The target is a DUF2845 domain-containing protein from Roseateles: MPPLFRSPMHARKPCLAALAFSALLLTPSAWAFRCNSFVIDAGMAKPEVLRKCGTPSLQEQRLDRRVIRLRVPAAPNSGLPPGSTVELERERQVLIEEWVYNFGPQQFMQQLVFEDGRLVSVKDLGYGS

The starting antibody Fv, with its heavy chain (HC) and light chain (LC) each numbered sequentially: VH: QVQLQESGPGLVKPSQTLSLTCSFSGFSLSTSGMGVGWIRQPSGKGLEWLAHIYWNDLKNYNPSLKSRLTISKDTSKNQVSLKITSVTAADTAVYFCARIENQQLHFDSWGQGTLVTVSS VL: DIQMTQSTSSLSASVGDRVTITCRASQSILGSLNWYQQKPGKAVKLLIYWADDLQSGVPSRFSGSGSGTDYTLTISSLQQEDFATYFCQQGFNLPPTFGQGTKLEIK

Here is the predicted structure of the unmutated complex.
């Protein structure tokens, strides 16, 4: 829904041209990774990638600790008014997994990164071995 | 109609090199997704994967044996070879070759195996 | 390396029985679990791949199930020819590894 505050004076929108240019710069142009005739896209689950692409040449993983803030109801005996909320900080661990596929010396290797079991990036590496 | 057959020396002395050949029919290593692997089984024991080679010459080796293993293929002869250097009595086993299809690590056709004994 | 454990090394049953063989992985293998049959003097035979997919030419009395770390092979009505040793194997990562086997003896 476009903002109405720009309509009153047949408003010139010079920022609209800049925003359109910025939107074009933000459009993804990356080509999807393919294996065994399947297109492998962001958001794909690890089991599906494994079934479609087979066993990766390298698998590594690590935990990344992230802090999230949650608003929760205040305890009934907290001394706060009924319906109050408090902000809690919780550490959330994100499992980061890296799979590397090697397709031999005539194709680029592919690096796949998963967060909590979902594909978040695919990157060309150099030629395999 | 897929068939694989192993051949090897039967008896090998310690410190020598063990050479094995897998001859196969009913598929070709010119076909994308195809591979051949080697698995061994000491008498009365479990199965141990050794190495495999794919149609595009990609090779993987068991890391516990990697310095001693060499796998190669001859696509025109439908053969895959495995060499194991510096053998000991621990290398006495039945050796199998098996087909890999679609780059999946499930071995869908096996040879009958060949016994190799390492004895002084 | 992922260790594959078959807790039962030997199992006896009669023709017609329902038999279940179990396999446990030391970590999740995402369903990349295969079952093989080995008979003396014969080539090893793939029965089940991807935990529950039946290999072509394998009788429908064989089935697989499981997820994560725990997997089973089931023979719904045991036949005389099912006397063999059964191995599980993970294909999730390198090196692919096998269970030690479960020998099925038919009374």

Every structure and effect we discuss comes from a computer's prediction of the interface, with nothing measured.

## Trial 1: LC W50L

We begin in CDR-L2, where LC Trp50 lies against Leu50 and Arg51 on a helix of the target. Swapping it for leucine is predicted to weaken binding. The variant cannot be placed reliably, so we can only infer that the smaller side chain covers the helix less well than the broad indole. The starting design remains our template, the best design so far.

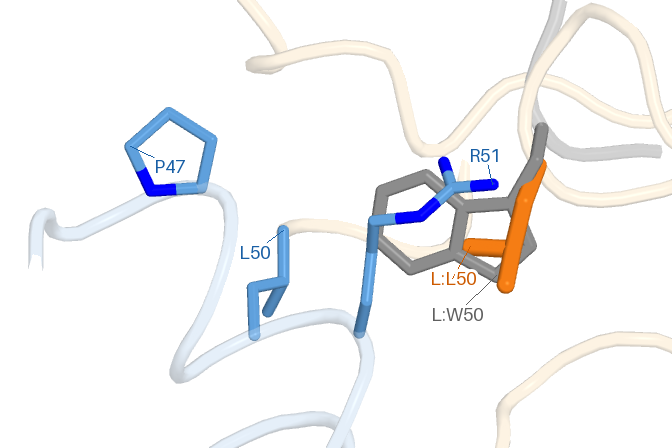
LC W50L beside target Pro47, Leu50 and Arg51, with the old side chain in gray, the new one in orange and target residues in blue. The close-ups each come from a single predicted structure, whose polar contacts are dashed; the discussion ignores those that don't recur across predictions.

## Trial 2: LC N93R

Over in CDR-L3, LC Asn93 only grazes target Thr55 and Gln59. With arginine in its place, the design ranks better. Arg93 lies along target Gln59 and hydrogen bonds to its backbone, while LC Leu30 picks up a contact with target Trp99. The longer side chain probably spans a gap that asparagine leaves open. N93R joins the template.

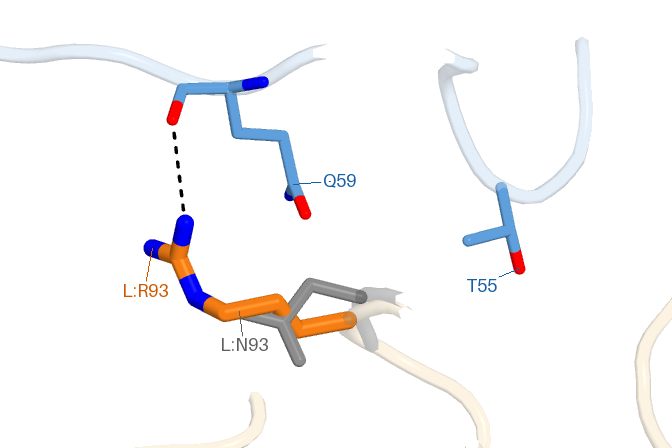
LC N93R with target Thr55 and Gln59.

## Trial 3: HC L105H

Now take HC Leu105 in CDR-H3, which rests on target Thr55, and make it histidine. This design ranks far worse than the template, and we keep leucine. There is no dependable structure to read contacts from, but a rigid, polar ring may be a poor substitute for an aliphatic side chain against this threonine.

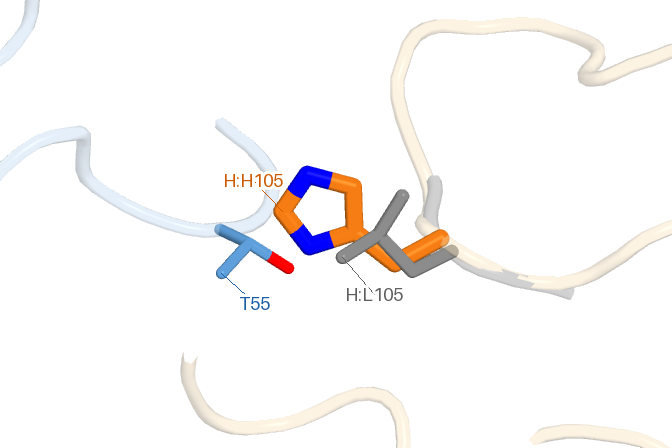
HC L105H near target Thr55, with the variant laid onto the template's pose.

## Trial 4: HC Q103R / LC L94F

Here two replacements arrive together. HC Gln103 brushes target Asn36, Gly54, Thr55 and Phe103, and LC Leu94 is just as loosely engaged with target Thr55, Pro56, Ser57 and Gln59. With arginine and phenylalanine respectively, predicted binding is essentially unchanged, so the template stands.

HC Arg103 hydrogen bonds to the backbone of target Cys53 and leans on target Phe103, and LC Phe94 meets target Thr55. However, LC Arg93 loses its bond to the target Gln59 backbone. Gains and losses may cancel, though we cannot separate the two replacements.

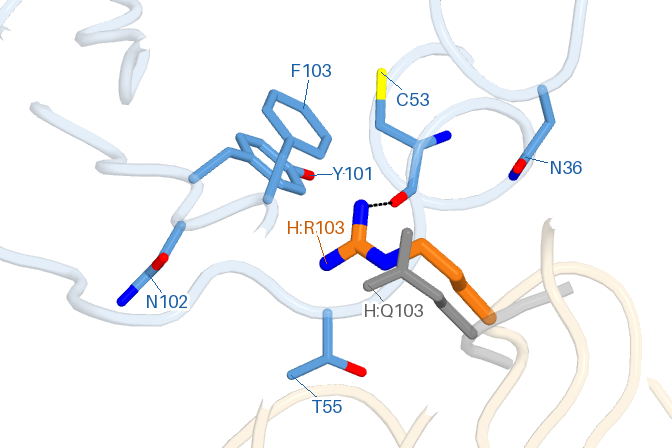
HC Q103R among target Asn36, Cys53, Thr55, Tyr101, Asn102 and Phe103.

## Trial 5: HC Q103N / LC G91T

The same lightly engaged HC Gln103 now shortens to asparagine, while LC Gly91, whose backbone hydrogen bonds to target Thr55, becomes threonine. The pair outperforms the template in silico, and both are carried forward.

HC Asn103 forms a hydrogen bond with target Asn36, and LC Thr91 preserves the backbone bond. LC Leu94 settles onto target Thr55 as HC Leu105 comes away from it, and LC Leu30 leaves target Trp99. The shorter amide may be better placed, or threonine may stiffen CDR-L3, but neither can claim the credit alone.

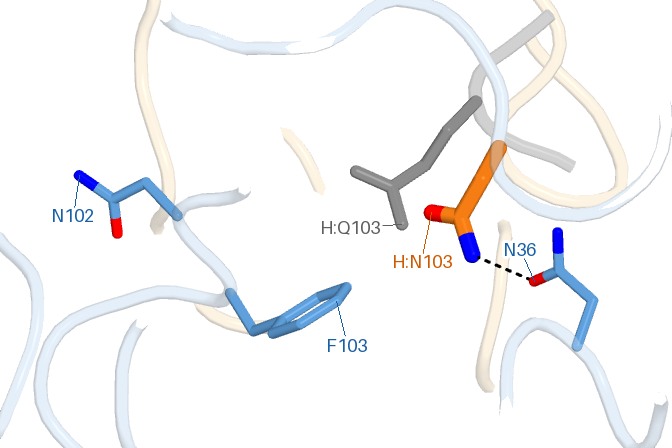
HC Q103N with target Asn36, Asn102 and Phe103.

## Trial 6: LC L94Y

LC Leu94 now sits against target Thr55. What happens if it becomes tyrosine? The replacement is predicted to strengthen binding, and it enters the template.

Tyr94 stretches across target Thr55, Pro56 and Ser57, and the heavy chain responds too. HC Asn102 closes against target Asn36, while HC Asn103 trades its bond to Asn36 for one to the target Cys53 backbone and a main-chain pairing with target Thr55. Aromatic rings often stack well on proline, and this wider footing plausibly seats both CDR3 loops more snugly.

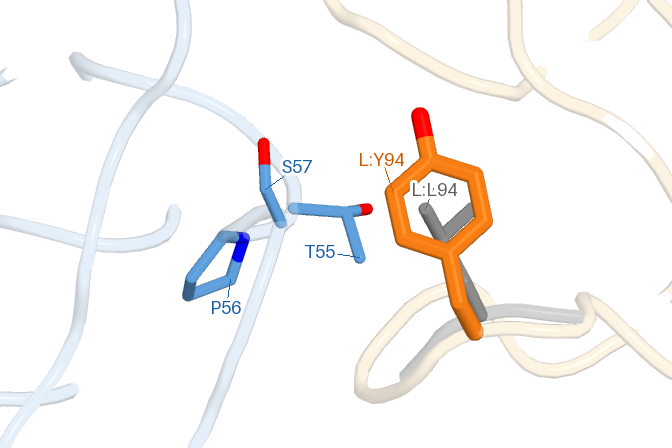
LC L94Y alongside target Thr55, Pro56 and Ser57.

## Trial 7: LC G31D

In CDR-L1, LC Gly31 has no lasting contact with the target. Putting aspartate there leaves the ranking about where it was. The carboxylate finds no steady partner either, which probably explains the indifference. LC Phe92 loses a contact with target Trp99 at no evident cost, and the template keeps glycine.

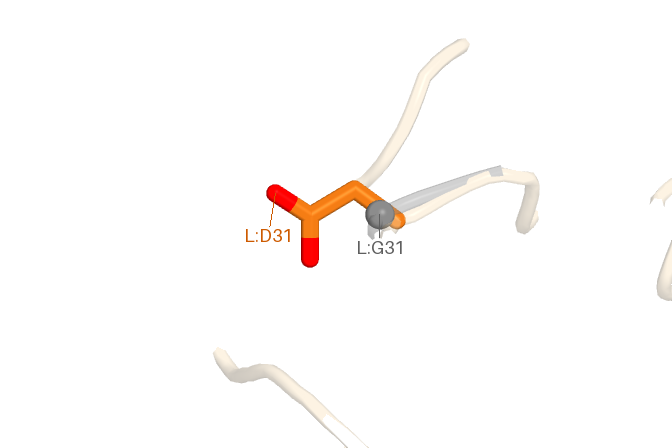
LC G31D, with no target residue close enough to be drawn.

## Trial 8: LC T91N/Y94L

Back in CDR-L3, LC Thr91, bonded through its backbone to target Thr55, becomes asparagine. LC Tyr94, which covers target Thr55 through Ser57, returns to leucine. The result underperforms badly in silico, and neither replacement is kept.

Asn91 retains the backbone bond, but Leu94 reaches only Thr55. HC Leu58 also parts from target Phe103, HC Asn102 loosens against target Asn36, and HC Asn103 loses its bond to target Cys53. Given trial 6, removing tyrosine likely explains part of the drop. Losing the branched threonine may add to it, though that is not tested alone.

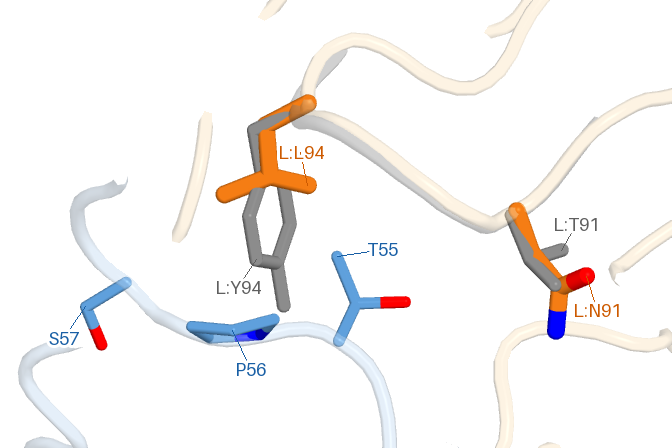
LC T91N/Y94L with target Thr55, Pro56 and Ser57.

## Trial 9: LC F92V

LC Phe92 touches target Leu50 and Trp99, and its backbone hydrogen bonds to target Gln59. Trimmed to valine, it gives a design that ranks about level with the template, so phenylalanine stays. Val92 keeps the Leu50 contact and the backbone bond but misses Trp99, and LC Arg93 slips off target Gln59. A smaller hydrophobic residue apparently does the essential work here.

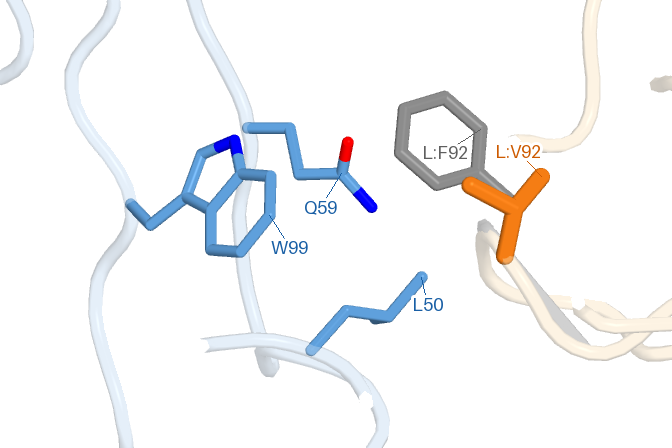
LC F92V near target Leu50, Gln59 and Trp99.

## Trial 10: HC N102Q

HC Asn102 nestles against target Asn36 and bonds to it through its own backbone. Glutamine lengthens the side chain by one methylene, and predicted binding hardly moves. Yet Gln102 has no persistent target contact, and HC Asn103 loses a bond to the target Thr55 backbone. The contacts do not explain why this is tolerated. The template retains asparagine.

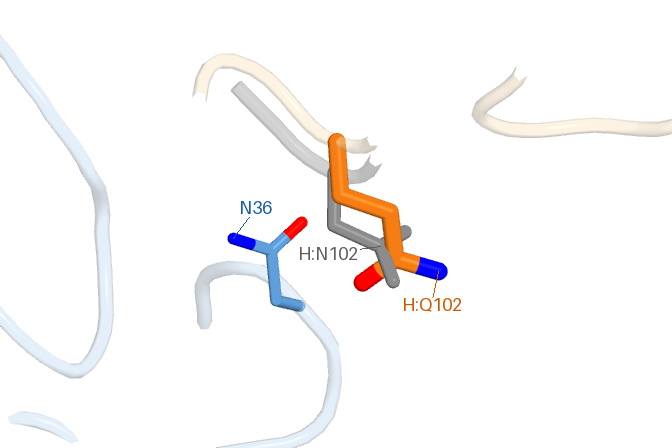
HC N102Q beside target Asn36.

## Trial 11: LC R93N/Y94L

Suppose we restore two starting residues: asparagine for LC Arg93, which lies on target Gln59, and leucine for LC Tyr94, which spans target Thr55 through Ser57. Together they are predicted to impair binding, so the template is unchanged.

Asn93 merely skims target Thr55 and Gln59, and Leu94 holds only Thr55. LC Phe92 gains contact with target Gln59, but HC Asn102 eases away from target Asn36 and HC Asn103 gives up its bonds to the target Thr55 backbone. As in trial 8, removing tyrosine accompanies a looser CDR-H3, suggesting that the two loops support each other.

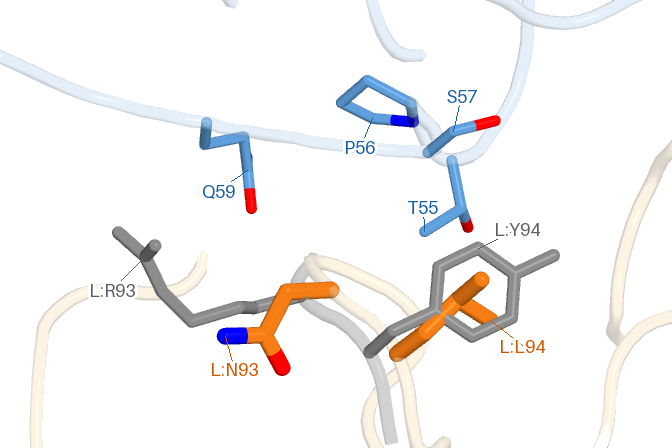
LC R93N/Y94L with target Thr55, Pro56, Ser57 and Gln59.

## Trial 12: LC R93H

This time LC Arg93, resting on target Gln59, changes alone, to histidine. The two designs rank much the same, and arginine remains in the template. His93 both touches Gln59 and hydrogen bonds to it. Since histidine is mostly uncharged at neutral pH, engaging that glutamine seems to matter more than carrying a positive charge.

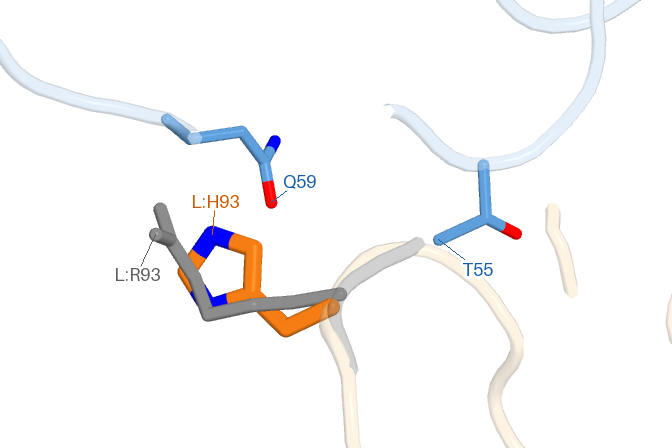
LC R93H near target Thr55 and Gln59, with the template laid onto the variant's pose.

## Trial 13: LC Y94H

Next door, histidine replaces LC Tyr94, the ring lying over target Thr55, Pro56 and Ser57. Binding is predicted to weaken sharply, and we keep tyrosine.

His94 touches only Thr55, and the heavy chain suffers the same losses as in trial 8, at target Phe103, Asn36 and Cys53. A ring alone therefore seems insufficient. Phenylalanine also reaches only Thr55 in trial 4, albeit in a different background, so tyrosine's extra length and hydroxyl may be what count.

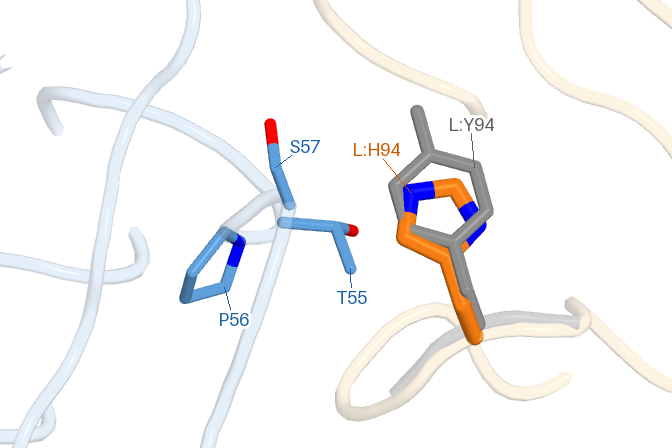
LC Y94H beside target Thr55, Pro56 and Ser57.

## Trial 14: HC N102Y

We return to HC Asn102, with its close contact and backbone bond to target Asn36, and put in tyrosine. The variant ranks worse, so asparagine stays.

The new ring meets target Pro3 and Phe103 and hydrogen bonds to the backbone of the target's own Asn102. But the Asn36 contacts go, HC Leu58 leaves target Phe103 and Gly104, and HC Asn103 loses a bond to the target Thr55 backbone. Glutamine gives up Asn36 and that Thr55 bond without clear penalty, so the likelier problem is bulk displacing HC Leu58.

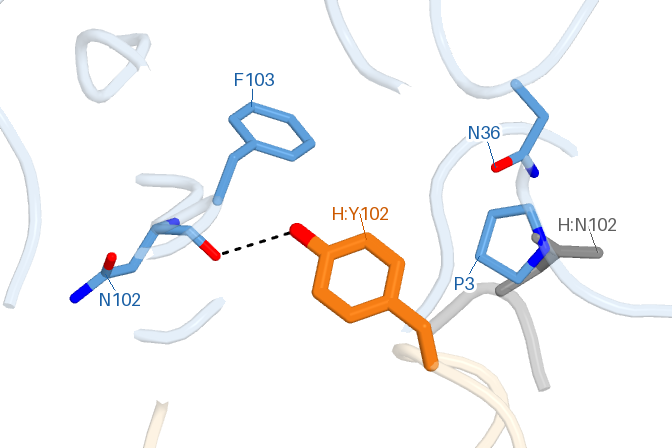
HC N102Y with target Pro3, Asn36, Asn102 and Phe103.

## The best design and what the target favors

The best design is the template from trial 6, carrying HC Q103N and LC G91T/N93R/L94Y. It ranks far better than the start, and its interface is predicted with moderate confidence.

Its sequence is: VH: QVQLQESGPGLVKPSQTLSLTCSFSGFSLSTSGMGVGWIRQPSGKGLEWLAHIYWNDLKNYNPSLKSRLTISKDTSKNQVSLKITSVTAADTAVYFCARIENNQLHFDSWGQGTLVTVSS VL: DIQMTQSTSSLSASVGDRVTITCRASQSILGSLNWYQQKPGKAVKLLIYWADDLQSGVPSRFSGSGSGTDYTLTISSLQQEDFATYFCQQTFRYPPTFGQGTKLEIK

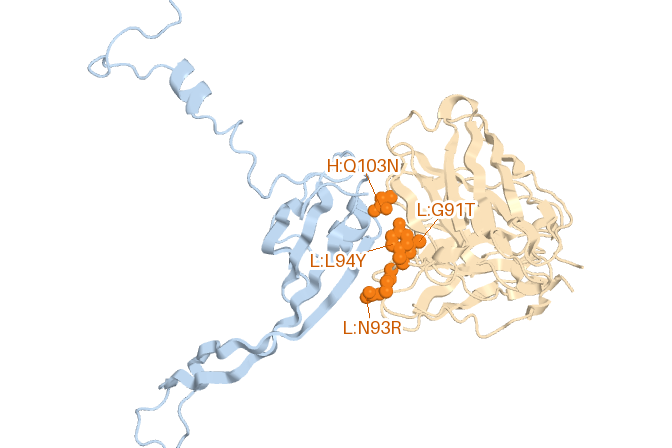
The whole final complex, with the target in pale blue, the binder in pale orange and side chains that differ from the start as orange spheres.

So what does this target want? The predictions favor gripping its Cys53 to Gln59 stretch with both CDR3 loops. That means tyrosine at LC 94 across target Thr55 through Ser57, leucine at HC 105 against Thr55, and arginine or histidine at LC 93 to reach Gln59. The small polar residues HC Asn103 and LC Thr91 are favored as a pair, while LC 92 accepts either hydrophobic residue tried.

Around that center, the modelled interface covers the target helix with LC Leu30 and the broad ring of LC Trp50. Target Arg51 takes a salt bridge from LC Asp53 and a bond to its backbone from HC Gln104, while HC Asn56 and Leu58 hold the loop around target Phe103. Of these binder residues, only Trp50 is tested by replacement.

The predictions argue against leucine at LC 50, histidine at HC 105, asparagine at LC 93, and leucine or histidine at LC 94. At HC 102 they favor an amide over a bulky tyrosine, whose new contacts appear to cost its neighbors theirs.